Researcher: A lone tryptophan sits among the aromatic residues on the strands of our target, a CSD domain-containing protein from the Terrabacteria group. The binder is an antibody Fv.

Target: MAKGNVKWFDQKRGYGFLSQKDGDDVFVYYKSIQKVGFKTLKEGEFVEFEIRARSKGHSEAVNVKIIQR

Starting design: VH: QVQLVQSGGEVKKPGASVKVSCKASGYTFTGSIISWVRQAPGQGLEWMGWILPKFDVAKYAQKVQGRVSMTIDTHTSTANMELRSLRSDDTAVYYCAKDDRNDISSRDNNGILVWGQGTTVTVSS VL: DVVMTQSPLSLPVTLGQPASISCRSSQSLLDDRGDQYLSWFQQRPGQSPRRLIYKASDRDSGVPDRFSGSGSGTDFTLKISRVEAEDVGVYYCMQDYQPDITFGGGTKVEIK

The predicted pose of the binder on its target:
Amino acid sequence: MAKGNVKWFDQKRGYGFLSQKDGDDVFVYYKSIQKVGFKTLKEGEFVEFEIRARSKGHSEAVNVKIIQR
Amino acid sequence: QVQLVQSGGEVKKPGASVKVSCKASGYTFTGSIISWVRQAPGQGLEWMGWILPKFDVAKYAQKVQGRVSMTIDTHTSTANMELRSLRSDDTAVYYCAKDDRNDISSRDNNGILVWGQGTTVTVSS
Amino acid sequence: DVVMTQSPLSLPVTLGQPASISCRSSQSLLDDRGDQYLSWFQQRPGQSPRRLIYKASDRDSGVPDRFSGSGSGTDFTLKISRVEAEDVGVYYCMQDYQPDITFGGGTKVEIK
């Protein structure tokens, strides 16, 4: 499990990026957000997620949950 | 320097398919969105869709939904657009275009910046 | 879809005189950070489009300063302060505020 903040999220296109303290920015797609109702994120929200390699040289965030400090 | 070089023009019959290729150079290919835009003779510009080069995410314009496929080959830095079940009103110049990002994780995207030279597709009986 | 309406459709101009092209969107292109998702493109005869203006008013590198963009929300204007012979072509506005990108119908600039 990794933790970070929402760098930005394009609600209309349904994708964005998460920042990590000691890692590269990680792509997030709206289907991977664990949230009741409309699956979106807001800039700066604190999140917990898994990093999954999809294809050669590609990775993304899955099971993205908004969490408290 | 950023370039998008497209495949050559094609003449097709109705009902056939066409595949237009777009080879990118001069930037990190996976760092931006590729859009496809067409222009019928004497007409304006019509967006067909965009694709993120490495995340299996694409969006197609409603008018061509179901007939279009956009794919990426990162090994050759090539975007491909296939349009199936061609009709005479698909006759157009087809452009690929990139947005102005070089890092897909950048918030700042000011839209389409660089265009390919265009590929003329003629659909006639 | 966001409908983009340009006027005029044809704009004959005299060399050295100003020209003004209007673009109106069917919905606001302004986001909550104050950015406007409106671009202007020039298409010279036989060429691919070239971006002139992004974010409604920001001029791209290498674009002459006689080109300027203005407007907010739904009403936008491209101005050419002194038209030159090389400015002949069709000009398009474009929105990418919504994921389905749409273009205006174009304005053909010609020298009288």

How should I read the edits?

Modeller: Every structure and outcome here is computed, with nothing measured at the bench. H: and L: mark the binder's heavy and light chains, numbered sequentially rather than by an antibody scheme; target residues have no prefix. Each step is compared with the template, the best design so far.

Researcher: What does tyrosine in place of H:Arg107, in CDR-H3, do?

Modeller: It is predicted to impair binding. The arginine lies against Trp8, hydrogen-bonds to the Lys7 backbone and forms a salt bridge with Glu43. The variant has no reliable pose, but a neutral ring cannot replace that charge pair.

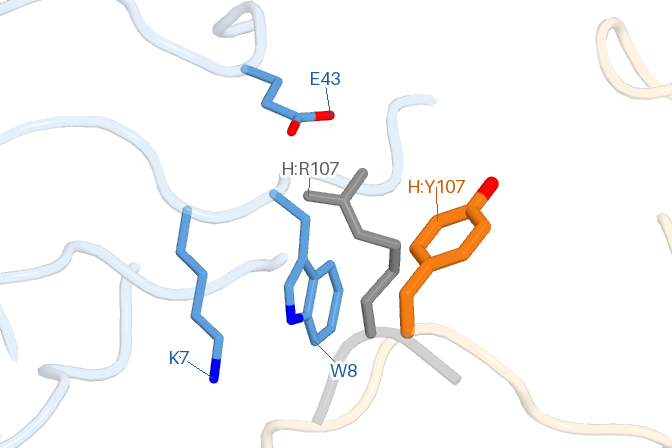
Tyrosine (orange) in place of H:Arg107 (gray), with target Lys7, Trp8 and Glu43 (blue). The close-ups each come from a single predicted structure, whose polar contacts are dashed; the text counts only contacts that most of the models share.

Researcher: And serine in place of H:Thr30, in CDR-H1, with isoleucine in place of H:Phe55, in CDR-H2?

Modeller: The pair ranks worse. The threonine has no steady contact, while the phenylalanine rests on Phe17 and Phe27. Losing that aromatic packing may matter, though the variant's placement is uncertain.

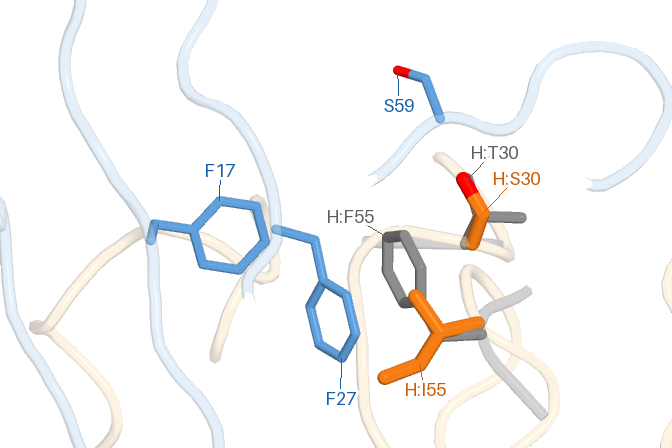
H:Ile55 and H:Ser30 overlaid on the earlier pose, with Phe17, Phe27 and Ser59.

Researcher: What about phenylalanine in place of H:Lys54, again with isoleucine in place of H:Phe55?

Modeller: This is predicted to improve binding and becomes the template. The lysine contacts only His58; the new ring reaches Phe27 too. H:Ile55 meets Phe27, Tyr29 and Arg54, with a backbone hydrogen bond to Arg54. Broader nonpolar coverage may outweigh the hydrogen bonds H:Ser105 loses to Lys7 and Asp25.

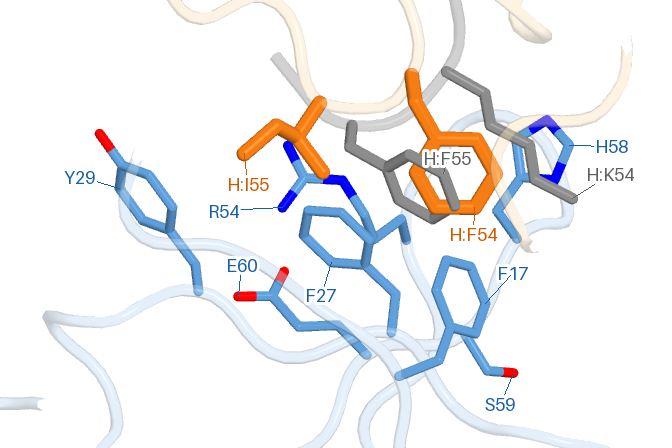
H:Phe54 and H:Ile55, with Phe17, Phe27, Tyr29, Arg54 and His58.

Researcher: Glutamate in place of H:Gly31, in CDR-H1?

Modeller: It ranks about the same, so the template stays. Glycine makes no lasting contact, and glutamate only grazes His58.

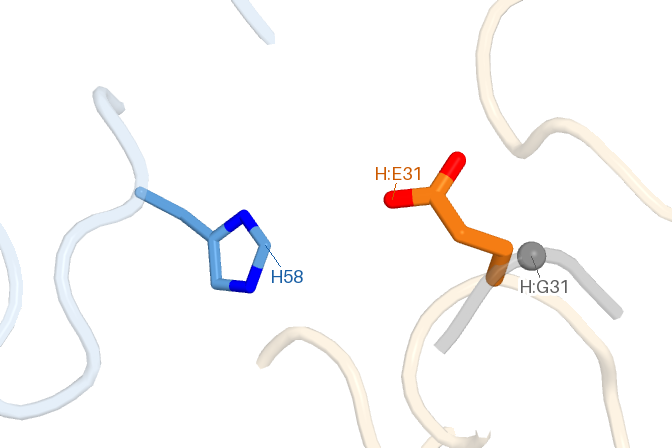
Glutamate in place of H:Gly31, with His58.

Researcher: How about phenylalanine in place of H:Ile55, with tyrosine in place of L:Gln98, in CDR-L3?

Modeller: That design is predicted to bind more weakly. The pose shifts, and H:Phe55 keeps Phe27 and Arg54 but trades Tyr29 for Ser59 and Glu60, perhaps poorer partners for a nonpolar ring. The light-chain position stays peripheral.

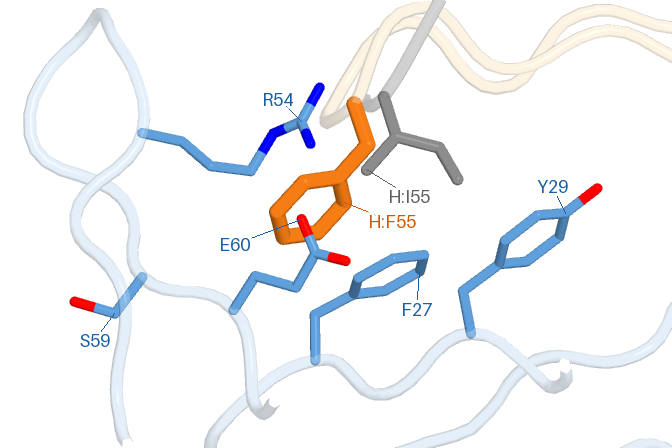
Phenylalanine in place of H:Ile55, with Phe27, Tyr29, Arg54, Ser59 and Glu60.

Researcher: Tyrosine in place of H:Leu52, in CDR-H2?

Modeller: It is predicted to be harmful. Leucine nestles against Tyr15 and Phe27, where a larger, polar-tipped ring may not fit. No dependable pose emerges to confirm that.

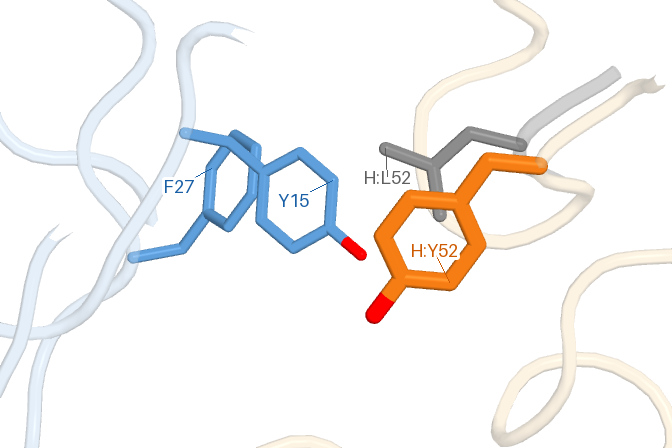
Tyrosine in place of H:Leu52, with Tyr15 and Phe27.

Researcher: In CDR-H3, what of isoleucine in place of H:Ser106 and glycine in place of H:Arg107?

Modeller: Together they rank worse. The serine only brushes Trp8, but glycine removes the side chain that covers Trp8 and pairs with Glu43. That is a plausible cause, although the new geometry is unresolved.

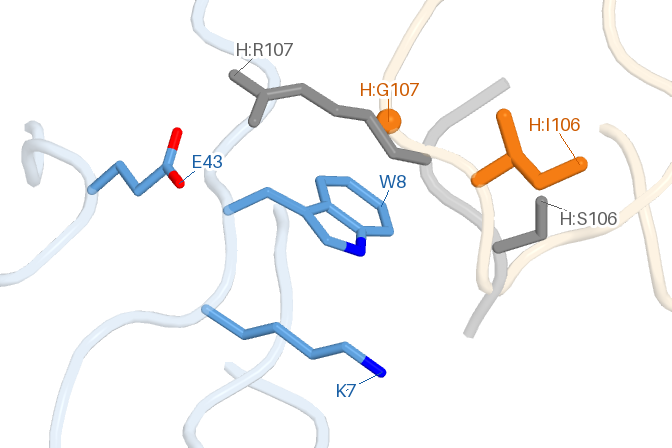
H:Ile106 and H:Gly107, with Lys7, Trp8 and Glu43.

Researcher: Valine in place of H:Arg101, in the same loop?

Modeller: It is predicted to be helpful and is carried forward. Arginine touches and hydrogen-bonds to Tyr15, whereas valine has no steady contact, so the benefit looks indirect. H:Ile104 now reaches Tyr15, and Arg13 gains a salt bridge with H:Asp99 and a backbone hydrogen bond with H:Asn109. Meanwhile L:Asp96 loses its bond to Arg13, and L:Tyr97 its packing against Lys12. Removing a bulky positive group may let the loop settle beside Arg13.

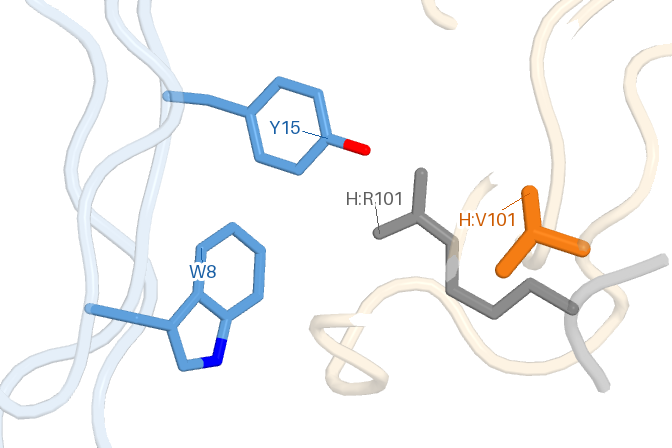
Valine in place of H:Arg101, with Trp8 and Tyr15.

Researcher: What follows from valine in place of H:Ile33, in CDR-H1, and leucine in place of H:Ile55?

Modeller: This step ranks far worse. Valine preserves the Tyr15 contact, but leucine exchanges Tyr29 for Glu60, and H:Asn109 loses its bond to Arg13. Both edits keep nonpolar chemistry, which suggests shape matters, though neither is isolated.

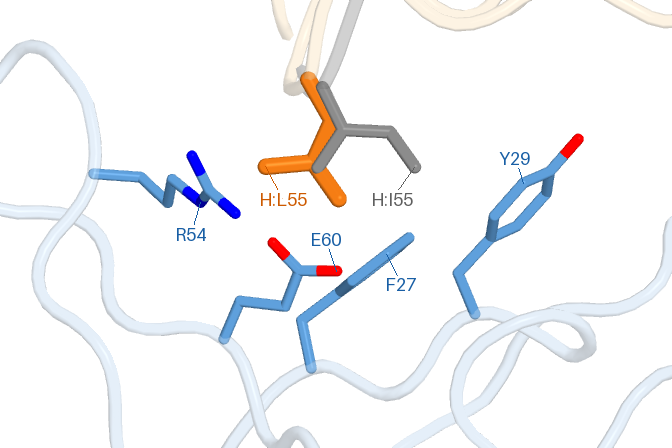
Leucine in place of H:Ile55, with Phe27, Tyr29, Arg54 and Glu60.

Researcher: And leucine in place of H:Phe54, with phenylalanine in place of H:Ile55?

Modeller: They are predicted to impair binding greatly. H:Leu54 keeps His58 but loses Phe27, while H:Phe55 gives up Tyr29 and gains a backbone bond to Arg54. H:Asn109 also leaves Arg13, and L:Tyr37 leaves Lys12. Thinner coverage of the aromatic patch probably contributes.

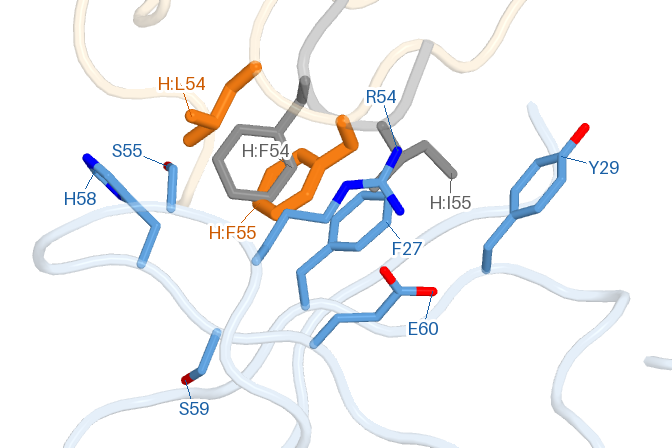
H:Leu54 and H:Phe55, with Phe27, Tyr29, Arg54 and His58.

Researcher: Isoleucine in place of H:Leu52, with proline in place of L:Asp100, in CDR-L3?

Modeller: The result is predicted to bind more tightly, and both edits enter the template. H:Ile52 keeps Tyr15 but drops Phe27 and Tyr29, and neither residue at L:100 steadily touches the target. Elsewhere H:Ile33 gains Arg13, H:Phe54 takes over Arg54 from H:Ile55, and H:Asp103 hydrogen-bonds to His58, while H:Asn109 loses its Arg13 bond. Beta-branching and proline both restrict the backbone, so the loops may sit differently, but the credit cannot be divided.

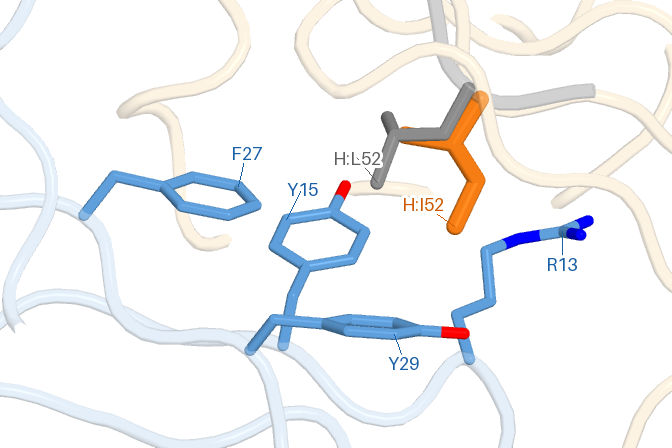
Isoleucine in place of H:Leu52, with Arg13, Tyr15, Phe27 and Tyr29.

Researcher: What does alanine in place of L:Asp96, in CDR-L3, do?

Modeller: It ranks worse. The aspartate has a backbone hydrogen bond with Lys12; alanine merely skims Arg13. L:Tyr97 gains Lys12, but H:Ile33 loses Arg13, and H:Asp103 and H:Ser105 lose His58. An acid may suit this basic target loop.

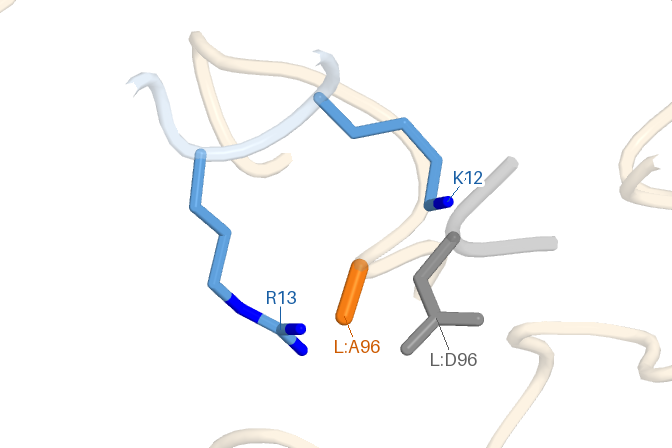
Alanine in place of L:Asp96, with Lys12 and Arg13.

Researcher: And serine in place of L:Asp96, with arginine in place of H:Gly111, in CDR-H3?

Modeller: That is predicted to be very harmful. The Lys12 bond disappears, as do the same His58 contacts, and arginine, like glycine, hardly reaches Arg13. Making the binder more positive near Lys12 and Arg13 may be the problem.

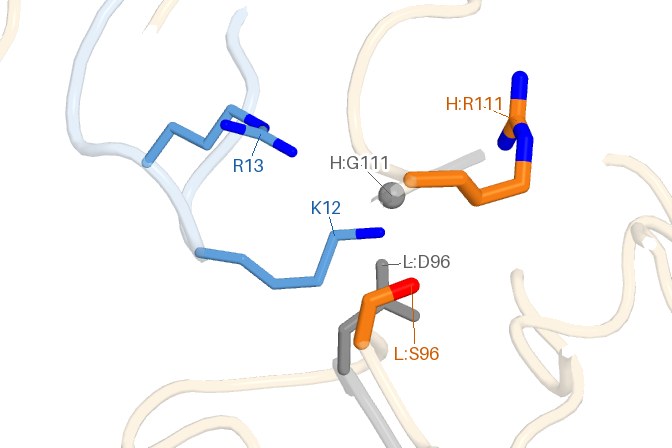
L:Ser96 and H:Arg111, with Lys12 and Arg13.

Researcher: Serine in place of H:Thr30, with glutamate in place of L:Tyr97, in CDR-L3?

Modeller: They are predicted to be harmless but bring no gain, so neither is kept. Serine just reaches His58, and glutamate, like tyrosine, only brushes Lys12. CDR-H3 loses contacts with His58 and Phe27, with no evident cost.

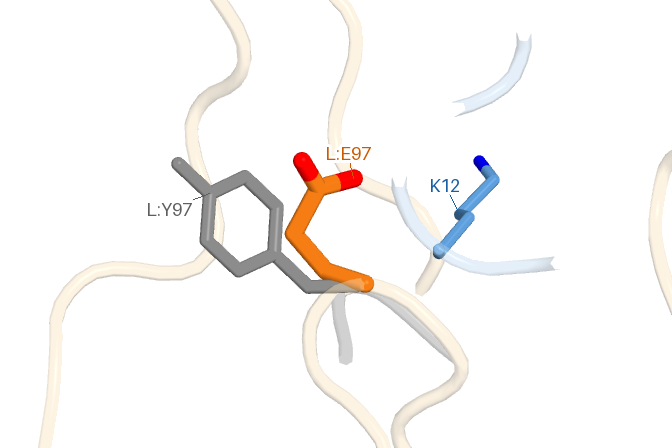
Glutamate in place of L:Tyr97, with Lys12.

Researcher: What about arginine in place of H:Ile104, in CDR-H3, and alanine in place of L:Tyr97?

Modeller: The variant is predicted to bind far more weakly. Isoleucine lies across Tyr15, Phe17 and Phe27; arginine holds none of them, and alanine makes only glancing contacts. The pose moves, pairing H:Asp56 with Lys56 but separating H:Phe54 from Arg54. A charged group probably suits that nonpolar spot poorly.

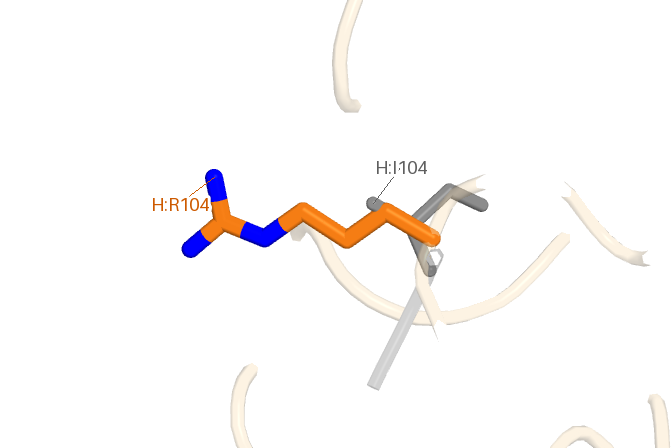
Arginine in place of H:Ile104, with the old binder laid onto the new pose and no target residue near enough to draw.

Researcher: Phenylalanine in place of both H:Ile33 and H:Ser105?

Modeller: This ranks far worse. H:Phe33 keeps Tyr15 but loses Arg13. H:Phe105 meets Phe17 and Asp25, but lacks the serine's His58 contact and backbone bond to Trp8. H:Phe54 also loses Arg54, so the added bulk may displace the loops.

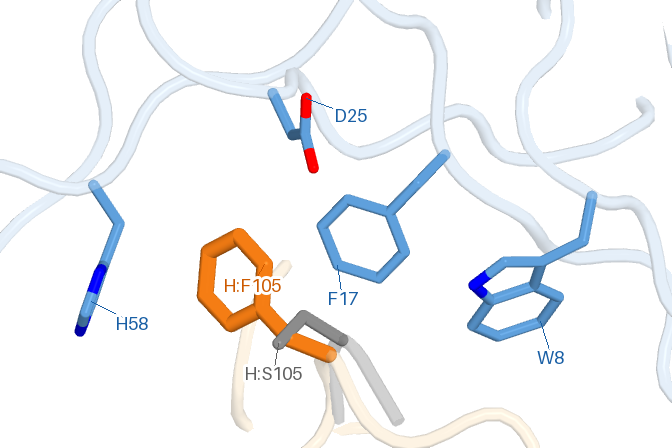
Phenylalanine in place of H:Ser105, with Trp8, Phe17, Asp25 and His58.

Researcher: And glutamate in place of L:Tyr97 alone?

Modeller: Predicted binding is about unchanged, and the template stands. Either side chain scarcely meets Lys12, so the acid gains no salt bridge. The bond from H:Asp103 to His58 again seems dispensable.

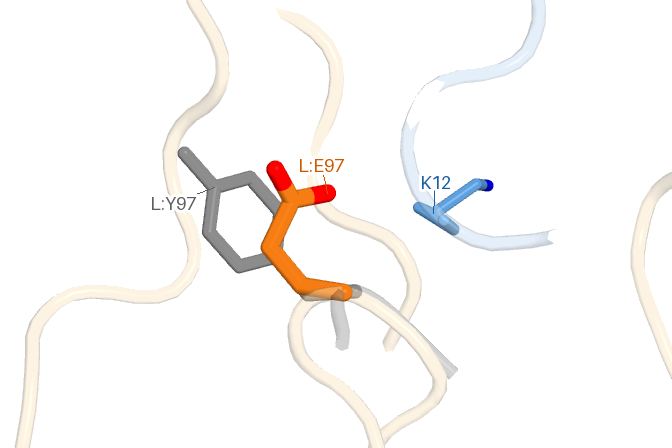
Glutamate in place of L:Tyr97, with Lys12.

Researcher: Tyrosine in place of H:Val57, in CDR-H2?

Modeller: It is predicted to impair binding severely. Tyrosine keeps valine's contact with Tyr29 and even adds a hydrogen bond, but H:Ile33 loses Arg13, and H:Phe54 loses its packing and backbone bond with Arg54. The larger ring apparently fits at its neighbours' expense.

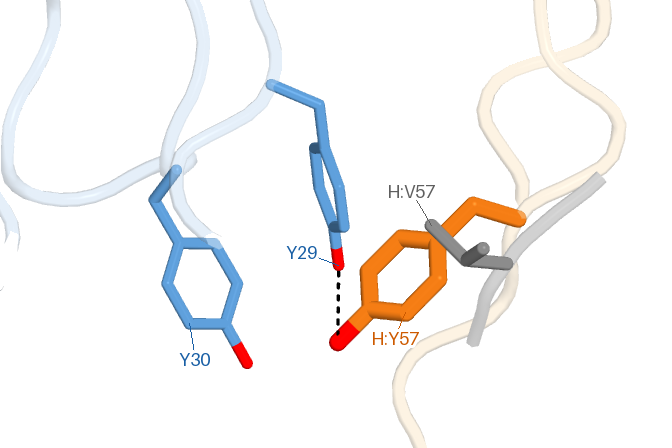
Tyrosine in place of H:Val57, with Tyr29 and Tyr30.

Researcher: Which design comes out best overall?

Modeller: The one carrying H:Ile52, H:Phe54, H:Ile55, H:Val101 and L:Pro100. It ranks far better than the start, and its interface is confidently predicted.

Its sequence: VH: QVQLVQSGGEVKKPGASVKVSCKASGYTFTGSIISWVRQAPGQGLEWMGWIIPFIDVAKYAQKVQGRVSMTIDTHTSTANMELRSLRSDDTAVYYCAKDDVNDISSRDNNGILVWGQGTTVTVSS VL: DVVMTQSPLSLPVTLGQPASISCRSSQSLLDDRGDQYLSWFQQRPGQSPRRLIYKASDRDSGVPDRFSGSGSGTDFTLKISRVEAEDVGVYYCMQDYQPPITFGGGTKVEIK

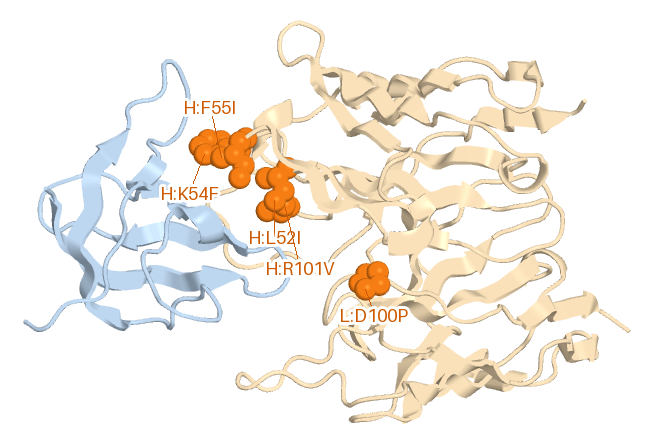
The whole final complex, target pale blue and binder pale orange, with side chains that differ from the start as orange spheres.

Researcher: So what does this target want from a binder?

Modeller: The predictions favor closely fitted nonpolar side chains over its aromatic strands. H:Ile104 spans Tyr15, Phe17 and Phe27, with H:Ile33 and H:Ile52 also on Tyr15. A ring at H:54 together with isoleucine at H:55 covers Phe27, Tyr29 and His58, and compact H:Val57 adjoins Tyr29.

Around that core, they favor complementary charges: H:Arg107 against Trp8 and Glu43, and the acids H:Asp99 and L:Asp96 by Arg13 and Lys12, a loop that H:Trp50 and L:Pro99 also touch. Small H:Ser105 keeps a backbone bond to Trp8, and valine is preferred to arginine at H:101.

They argue against tyrosine at H:52, H:57 or H:107 and against removing the acid at L:96. With less certainty, because those edits come in pairs, they also disfavor rings at H:33 and H:105 and arginine at H:104 or H:111. A new contact is worth judging by what it costs the rest of the interface.